User: The target is the DUF6883 domain-containing protein from an unclassified Methylobacterium, and the binder is a nanobody.
Target sequence: MRIQGEKIVGYLLNPMHPKGGSKAKFLLRFGFTAGQPNILADALVDHYVSAPDVQMIFDAVGSRRIVCEGPIKGVDGREPWIRSVWLIEEDLYGRLLTVIPLPARRNASS
Starting nanobody: DVQLVESGGGLVQPGGSLRLSCAASESISRISVLAWYRQGPGEQRELVAVILNNGDTNYADSVKGRFTISRDNAKNMVYLLMSNLRPEDTAVYYCNRFLLDPWGQGTQVTVSS

This is the structural model for those sequences.
């Protein structure tokens, strides 16, 4: 998995970003900070590894994506649910595209 | 911290079958995506098959209809059943969590008469 630092600092943890500001406000509430971007990066990888809901998606041009829905462990110990989207690159690394907050979920595995 | 160890490779004739095994050091029941890869002589590593935790599978075009990936969460095992093997299937085969480092040593499969 590959997460670029500018994605974290400039988008995911930037509350002033034109399109990502609400996502940043969400993540900042759970204790992630732009000063320690590796903490969010590690939490996103852990979320991917154990996400209970995973789908592979092909777009019209043949790009492959993985969409994961599951908890992310916040710095403060809370575990909000997110959707993460990863692009499968030709060198077999997943590049993080975005993170979307989800409504609170019960952990009802079936 | 999960270690994945591949086994079951060997020498087989064209048209033959093999089952590769991948033993995990910890429970795989919560691992969302598991995969088999291969790397042939002088080639780049390529994806062979993927299995999601819901049982969904995906295969490289070159192996569709011949290879089957499966997982046994109770035994912490991932399998690759290979049938109708061809010389171009000759490679070192790797089992791993999908898109994650590090890689194991792999298991050699050689398809030759």
């Amino acid at each position: 998995m590959r997460i670029q630092g500018e994605k974290i600092v400039g988008y995911l943890l930037n509350p002033m970003h034109p399109k990502g500001g609400s996502k940043a406000k969400f993540l900042l509430r759970f204790g992630f900070t732009a000063g320690q971007p590796n903490i969010l990066a590690d939490a996103l990888v852990d979320h991917y590894v154990s996400a209970p809901d995973v789908q592979m998606i092909f777009d019209a041009v043949g790009s492959r994506r993985i969409v994961c829905e599951g908890p992310i462990k916040g710095v403060d110990g809370r575990e909000p649910w997110i959707r993460s989207v990863w692009l499968i690159e030709e060198d077999l690394y997943g590049r993080l595209l975005t993170v979307i907050p989800l409504p609170a979920r019960r952990n009802a595995s079936s | 911290d999960v270690q994945l160890v591949e086994s079951g490779g060997g020498l087989v004739q064209p048209g033959g079958s093999l089952r590769l095994s991948c033993a995990a050091s910890e429970s795989i029941s919560r691992i969302s995506v598991l995969a088999w890869y291969r790397q042939g002589p002088g080639e780049q590593r390529e994806l062979v098959a993927v299995i999601l935790n819901n049982g969904d599978t995906n295969y490289a075009d070159s192996v569709k209809g011949r290879f089957t990936i499966s997982r046994d969460n109770a035994k912490n095992m991932v399998y690759l059943l290979m049938s109708n093997l061809r010389p171009e299937d000759t490679a070192v085969y790797y089992c791993n969590r999908f898109l994650l480092d590090p890689w194991g040593q792999g298991t050699q499969v050689t398809v030759s008469s």
Structures and binding effects alike are computed with a model here, not measured in a laboratory. Take D101->P, in CDR3 of the starting design. What does the old residue do, and how does the mutant fare?

Expert: In the starting design, the binder's D101 only grazes the target's Y93. The D101->P mutant is superior by the score, so P101 is carried forward. The contacts don't explain this, since P101 has no lasting contact with the target. One possible reason is the loss of a negative charge close to the target's acidic D91.

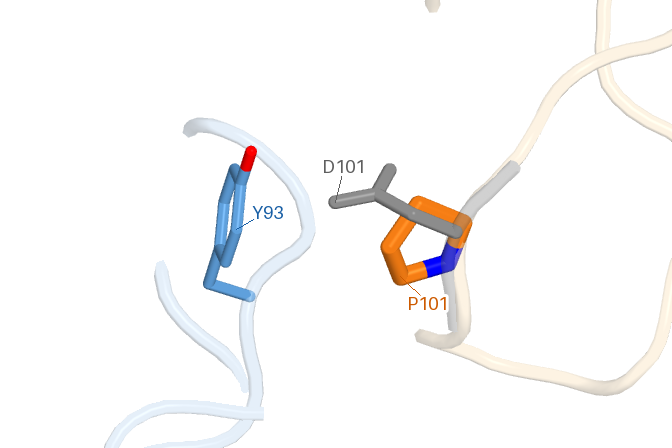
D101->P in close-up, with the old side chain in gray, the new one in orange and the target's Y93 in blue. Dashes in these pictures mark polar contacts in a single prediction; the text follows the consensus of the predictions, so the two can differ.

User: On that design, what about S32->M in CDR1?

Expert: S32 is in close contact with the target. Its backbone hydrogen-bonds with the backbone of V49, and its side chain hydrogen-bonds to the backbone of V49 and A51. The mutation is expected to hurt badly, and P101 alone remains the carried change. The model no longer settles on a trustworthy placement, so there are no new contacts to read. Methionine is larger and has no hydroxyl, so it probably can't replace serine's side-chain bonds.

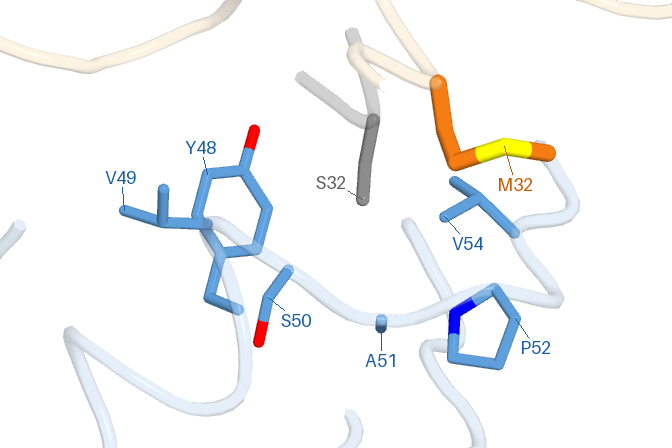
S32->M in close-up, beside the target's V49, S50 and A51.

User: And S32->Q, which keeps a polar side chain?

Expert: The starting point is the same S32, bonded to V49 and A51. Predicted binding is far weaker for this mutant, and S32 stays. Again the model gives no reliable pose. Glutamine can form hydrogen bonds, so polarity alone doesn't seem to be enough; its extra length may be the problem.

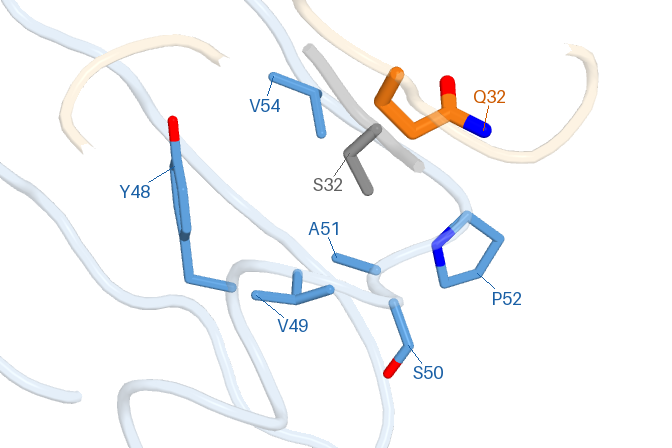
S32->Q in close-up, with the target's V49, S50 and A51.

User: Move to CDR3. What does L99 do, and what happens with L99->Y?

Expert: L99 shares a backbone-to-backbone hydrogen bond with the target's M1, while its side chain packs against M1, I88, L92 and Y93. The L99->Y mutation is predicted to destabilize the complex severely, so leucine is kept. No dependable arrangement of the two proteins emerges. Tyrosine is bulkier and carries a polar hydroxyl, which probably suits this largely greasy site poorly.

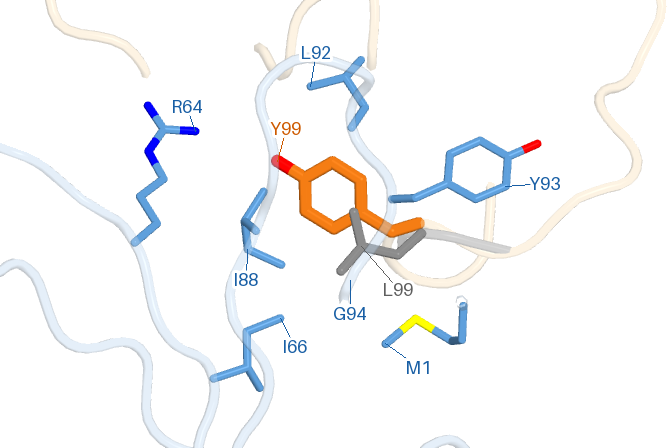
L99->Y in close-up, near the target's M1, I88, L92 and Y93.

User: What if the side chain is removed instead, with L99->G?

Expert: That takes away everything L99 packs against M1, I88, L92 and Y93. The predicted effect is strongly negative, and L99 stays in the best design so far. The model can't place this mutant with confidence either. Glycine has no side chain to fill the greasy site, which is the likely reason.

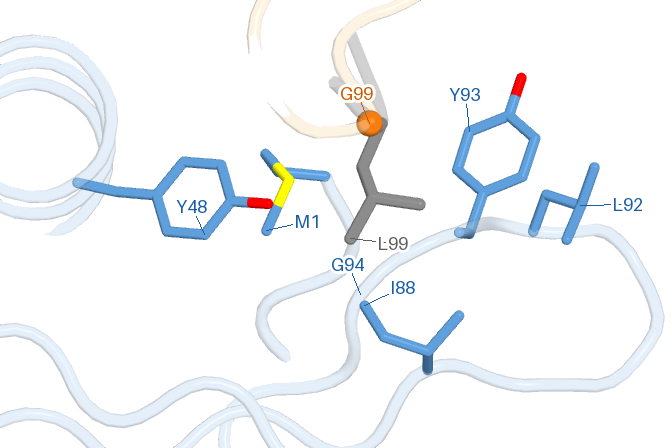
L99->G in close-up, with the target's M1, I88, L92 and Y93.

User: Back in CDR1, how about V33->E?

Expert: V33 lightly touches V54 and I66, two hydrophobic residues on the target's strands. The mutant is inferior by a wide margin, and V33 is retained. Its predicted pose is too uncertain to interpret. The likely trouble is a negative charge placed beside hydrophobic side chains, where water can't easily surround it.

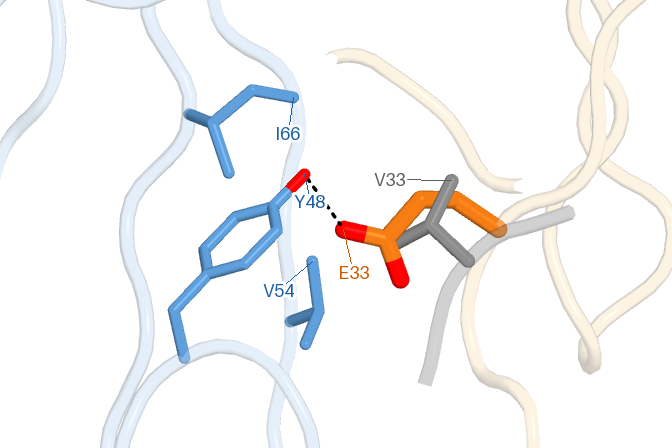
V33->E in close-up, facing the target's V54 and I66.

User: R30->W is also in CDR1. What does that arginine touch?

Expert: R30 makes only slight contact with the target's V49 and S50. Its replacement leaves the score essentially level, so R30 stays. W30 does pack against V49 and S50, yet the added contact brings no predicted gain. Perhaps this spot lies at the edge of the interface, where a broad aromatic ring has little to bury itself in.

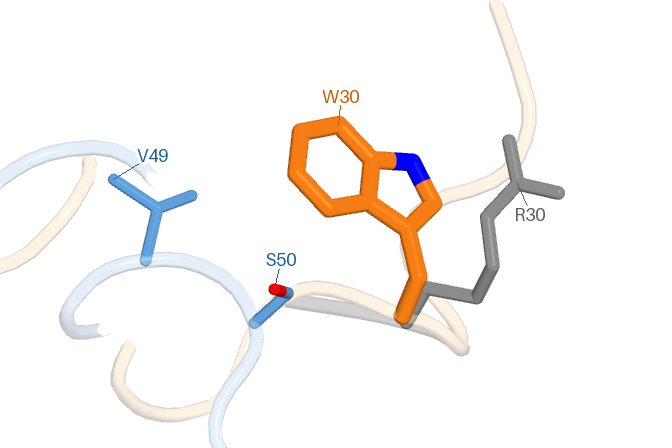
R30->W in close-up, over the target's V49 and S50.

User: Return to S32. How does S32->K compare?

Expert: The mutation replaces the small serine, with its bonds to V49 and A51, by a long, positively charged side chain. It is expected to hurt a great deal, and the best design so far is unchanged. The pose can't be trusted, so lysine's own contacts are unknown. As with glutamine, length is a plausible culprit.

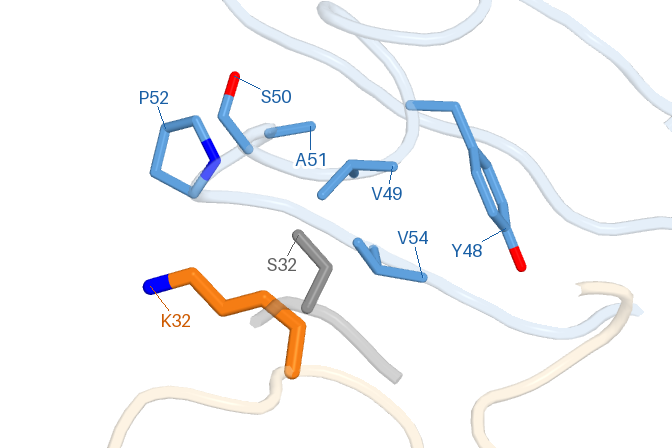
S32->K in close-up, beside the target's V49, S50 and A51.

User: What about R30->K, which keeps the positive charge?

Expert: R30 still has just a faint contact with V49 and S50. This mutant is on a par with the best design so far, and R30 stays. K30 touches the same two residues just as lightly. With so little contact either way, a swap between two long, positively charged residues has little to change.

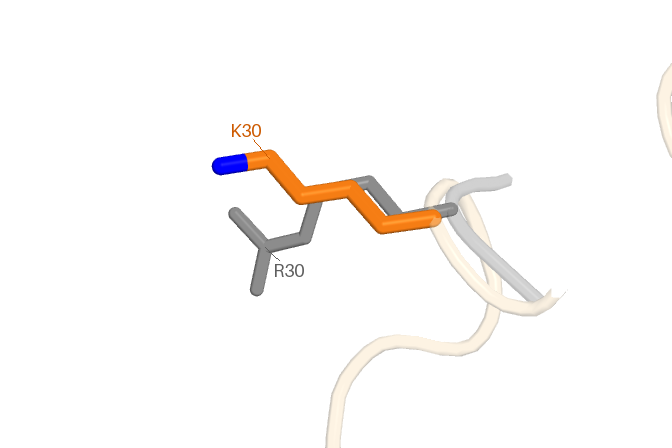
R30->K in close-up, with no target residue near enough to be drawn.

User: And S32->P?

Expert: Proline would take over from the serine whose backbone and side chain both bond to the target. Predicted binding is much weaker, so S32 remains. The model finds no convincing pose. Proline is compact, so size can't be the whole story at this position; it has no hydroxyl to restore serine's side-chain bonds.

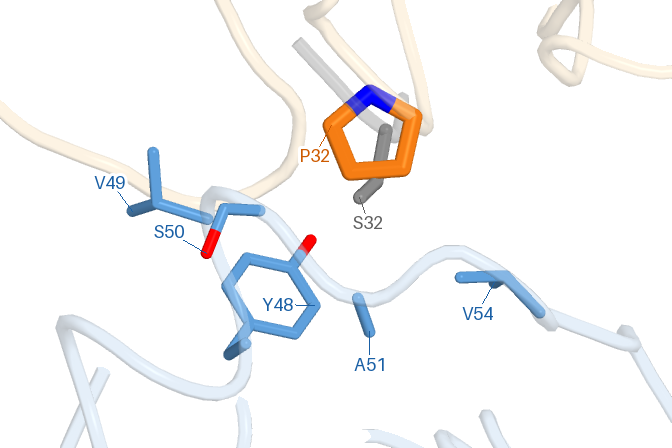
S32->P in close-up, with the target's V49, S50 and A51.

User: L99->V is a gentler change in CDR3. How does it do?

Expert: Valine is hydrophobic like leucine, but shorter. L99 packs against M1, I88, L92 and Y93 and bonds to M1 through its backbone. Even so, the mutant is far inferior by the score, and L99 is kept. There is no confident placement to examine. Valine probably fills the site less completely, which suggests that shape matters here as well as greasiness.

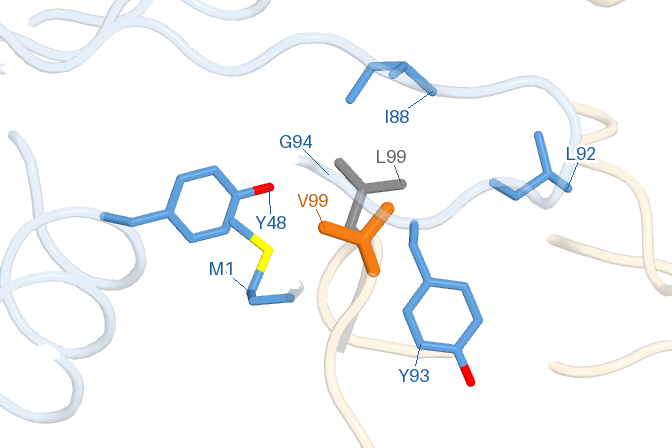
L99->V in close-up, near the target's M1, I88, L92 and Y93.

User: Does S32->H fare any differently from the other changes at that position?

Expert: Histidine is polar but carries a ring much larger than serine's side chain, which bonds to the backbone of V49 and A51. The mutation is predicted to destabilize the complex strongly, and S32 stays. Once more the pose is unreliable. All five replacements at this position lack serine's small hydroxyl, the simplest explanation that covers them all.

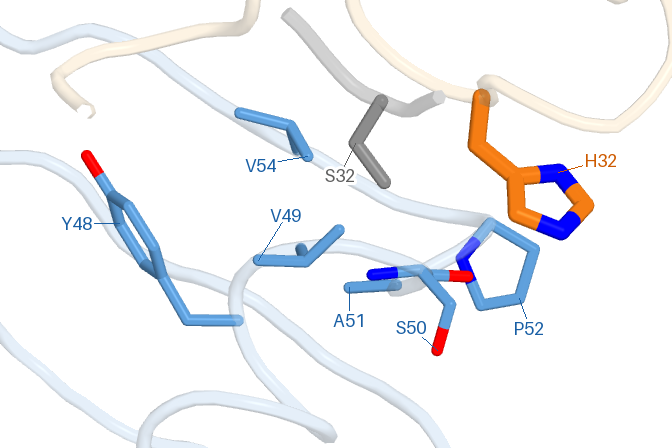
S32->H in close-up, with the target's V49, S50 and A51.

User: In CDR2, what does L52 do, and what about L52->K?

Expert: L52 packs against the target's V54. Swapping it for lysine has a roughly neutral predicted effect, and L52 is retained. K52 hydrogen-bonds through its side chain to the backbone of V54. Elsewhere, the binder's F98 no longer packs on I88, L99 loses its backbone bond with M1, and L100 loses its packing on Y48. The new bond may offset those losses.

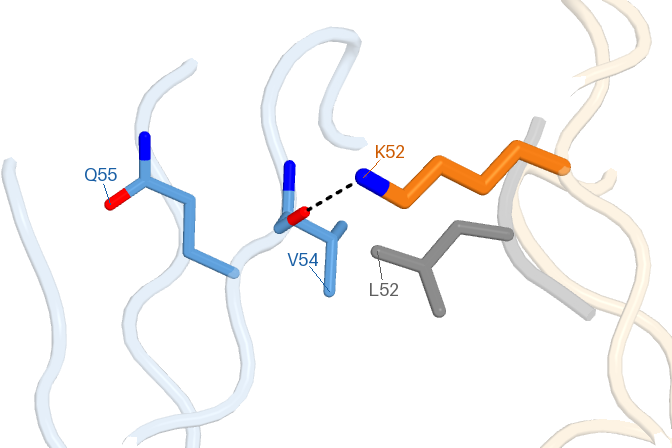
L52->K in close-up, at the target's V54 and Q55.

User: And L100->V in CDR3?

Expert: L100 packs against the target's M1 and Y48. By the score, this mutant can't be separated from the best design so far, so leucine stays. V100 keeps the packing on Y48 but loses M1. Being shorter, valine reaches less of the surface, and that lost contact seems to matter little.

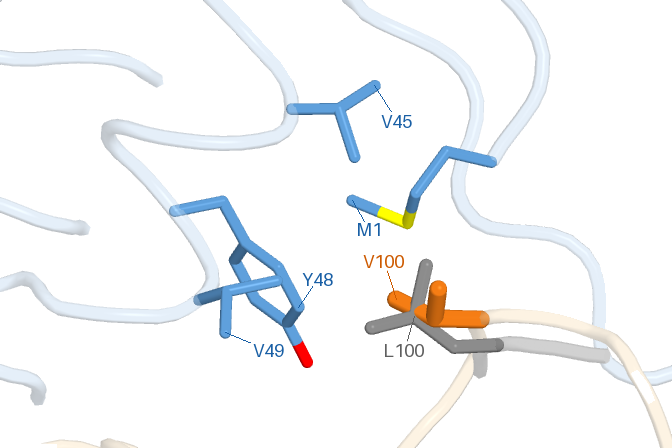
L100->V in close-up, with the target's M1 and Y48.

User: What does N58 contribute in CDR2, and how does N58->Y change it?

Expert: N58 packs against the target's M56. The mutation is expected to help, a clear improvement, and Y58 is carried forward alongside P101. Y58 still packs on M56 and now reaches F58 of the target too. A large aromatic side chain probably covers this hydrophobic patch better than a small polar one.

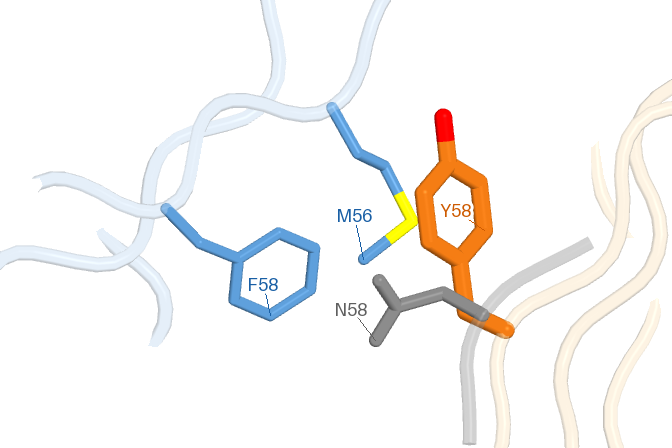
N58->Y in close-up, over the target's M56 and F58.

User: With both changes in place, what about I31->V in CDR1?

Expert: I31 barely meets the target's V49. The predicted effect is negligible, and I31 stays. V31 touches V49 just as lightly. The two side chains are both hydrophobic and close in size, so little changes.

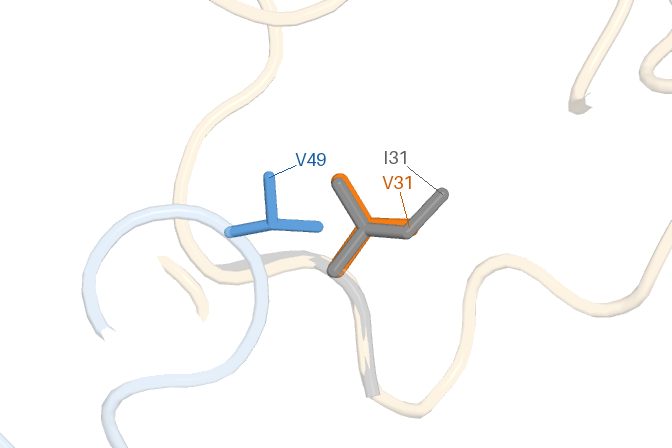
I31->V in close-up, next to the target's V49.

User: Position 101 now holds proline. What does P101->R do?

Expert: P101 has only a marginal contact with the target's M1. Arginine is predicted to stabilize the complex by a large margin, so R101 replaces P101 and is carried forward with Y58. Its side chain hydrogen-bonds to the backbone of D91 and L92 and packs on Y93. In exchange, the binder's F98 loses its packing on M56, and L99 loses its packing on M1. Arginine's length and its capacity for several hydrogen bonds probably outweigh those losses.

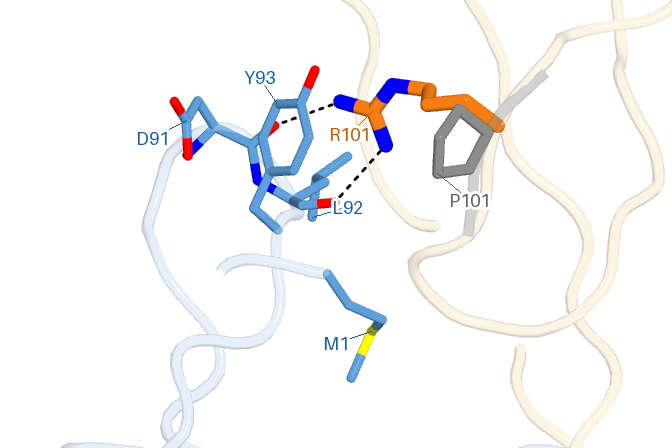
P101->R in close-up, reaching the target's D91, L92 and Y93.

User: Does Y58 need its hydroxyl? Consider Y58->F.

Expert: Y58 packs on the target's M56 and F58, and phenylalanine differs from it only by lacking the hydroxyl. The two are about equal by the score, so Y58 stays. F58 of the binder packs on the same two target residues, which suggests that the aromatic ring does most of the work.

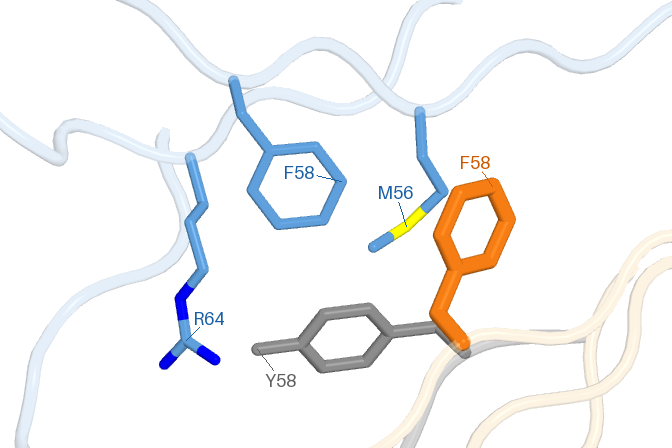
Y58->F in close-up, against the target's M56 and F58.

User: Which design is the overall best?

Expert: It is the one carrying N58->Y and, at position 101, arginine in place of the original aspartate. Its predicted binding is far stronger than the starting design's, and its modelled interface is confident.
Final nanobody: DVQLVESGGGLVQPGGSLRLSCAASESISRISVLAWYRQGPGEQRELVAVILNNGDTYYADSVKGRFTISRDNAKNMVYLLMSNLRPEDTAVYYCNRFLLRPWGQGTQVTVSS

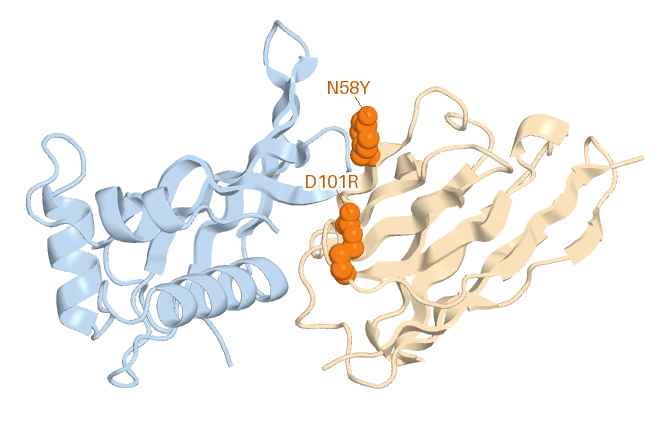
The whole final complex, with the target in pale blue, the nanobody in pale orange, and the side chains that differ from the start, Y58 and R101, as orange spheres.

User: So what does this target want from a binder?

Expert: The predictions favor a small hydroxyl side chain at S32, bonded to the backbone of V49 and A51. Larger polar, greasy and rigid replacements all fail there. At 99 they favor leucine itself, packed among I88, L92 and Y93; tyrosine, valine and glycine all score far worse. Those failures come without reliable poses, so they show what to avoid more firmly than why.

Position 58 calls for an aromatic ring over M56 and F58, with or without a hydroxyl. Position 101 rewards a long side chain that can hydrogen-bond to the backbone of D91 and L92 while packing on Y93; the original aspartate scores lowest of the three residues tried. At 33, a negative charge facing V54 and I66 is best avoided.

Other positions are more forgiving. R30 and I31 sit where contact is slight, and the changes tried there hardly matter. L52 and L100 do touch the target, yet lysine at 52 and valine at 100 score about as well. Extra contact alone, as with tryptophan at 30, is no guarantee of a better prediction.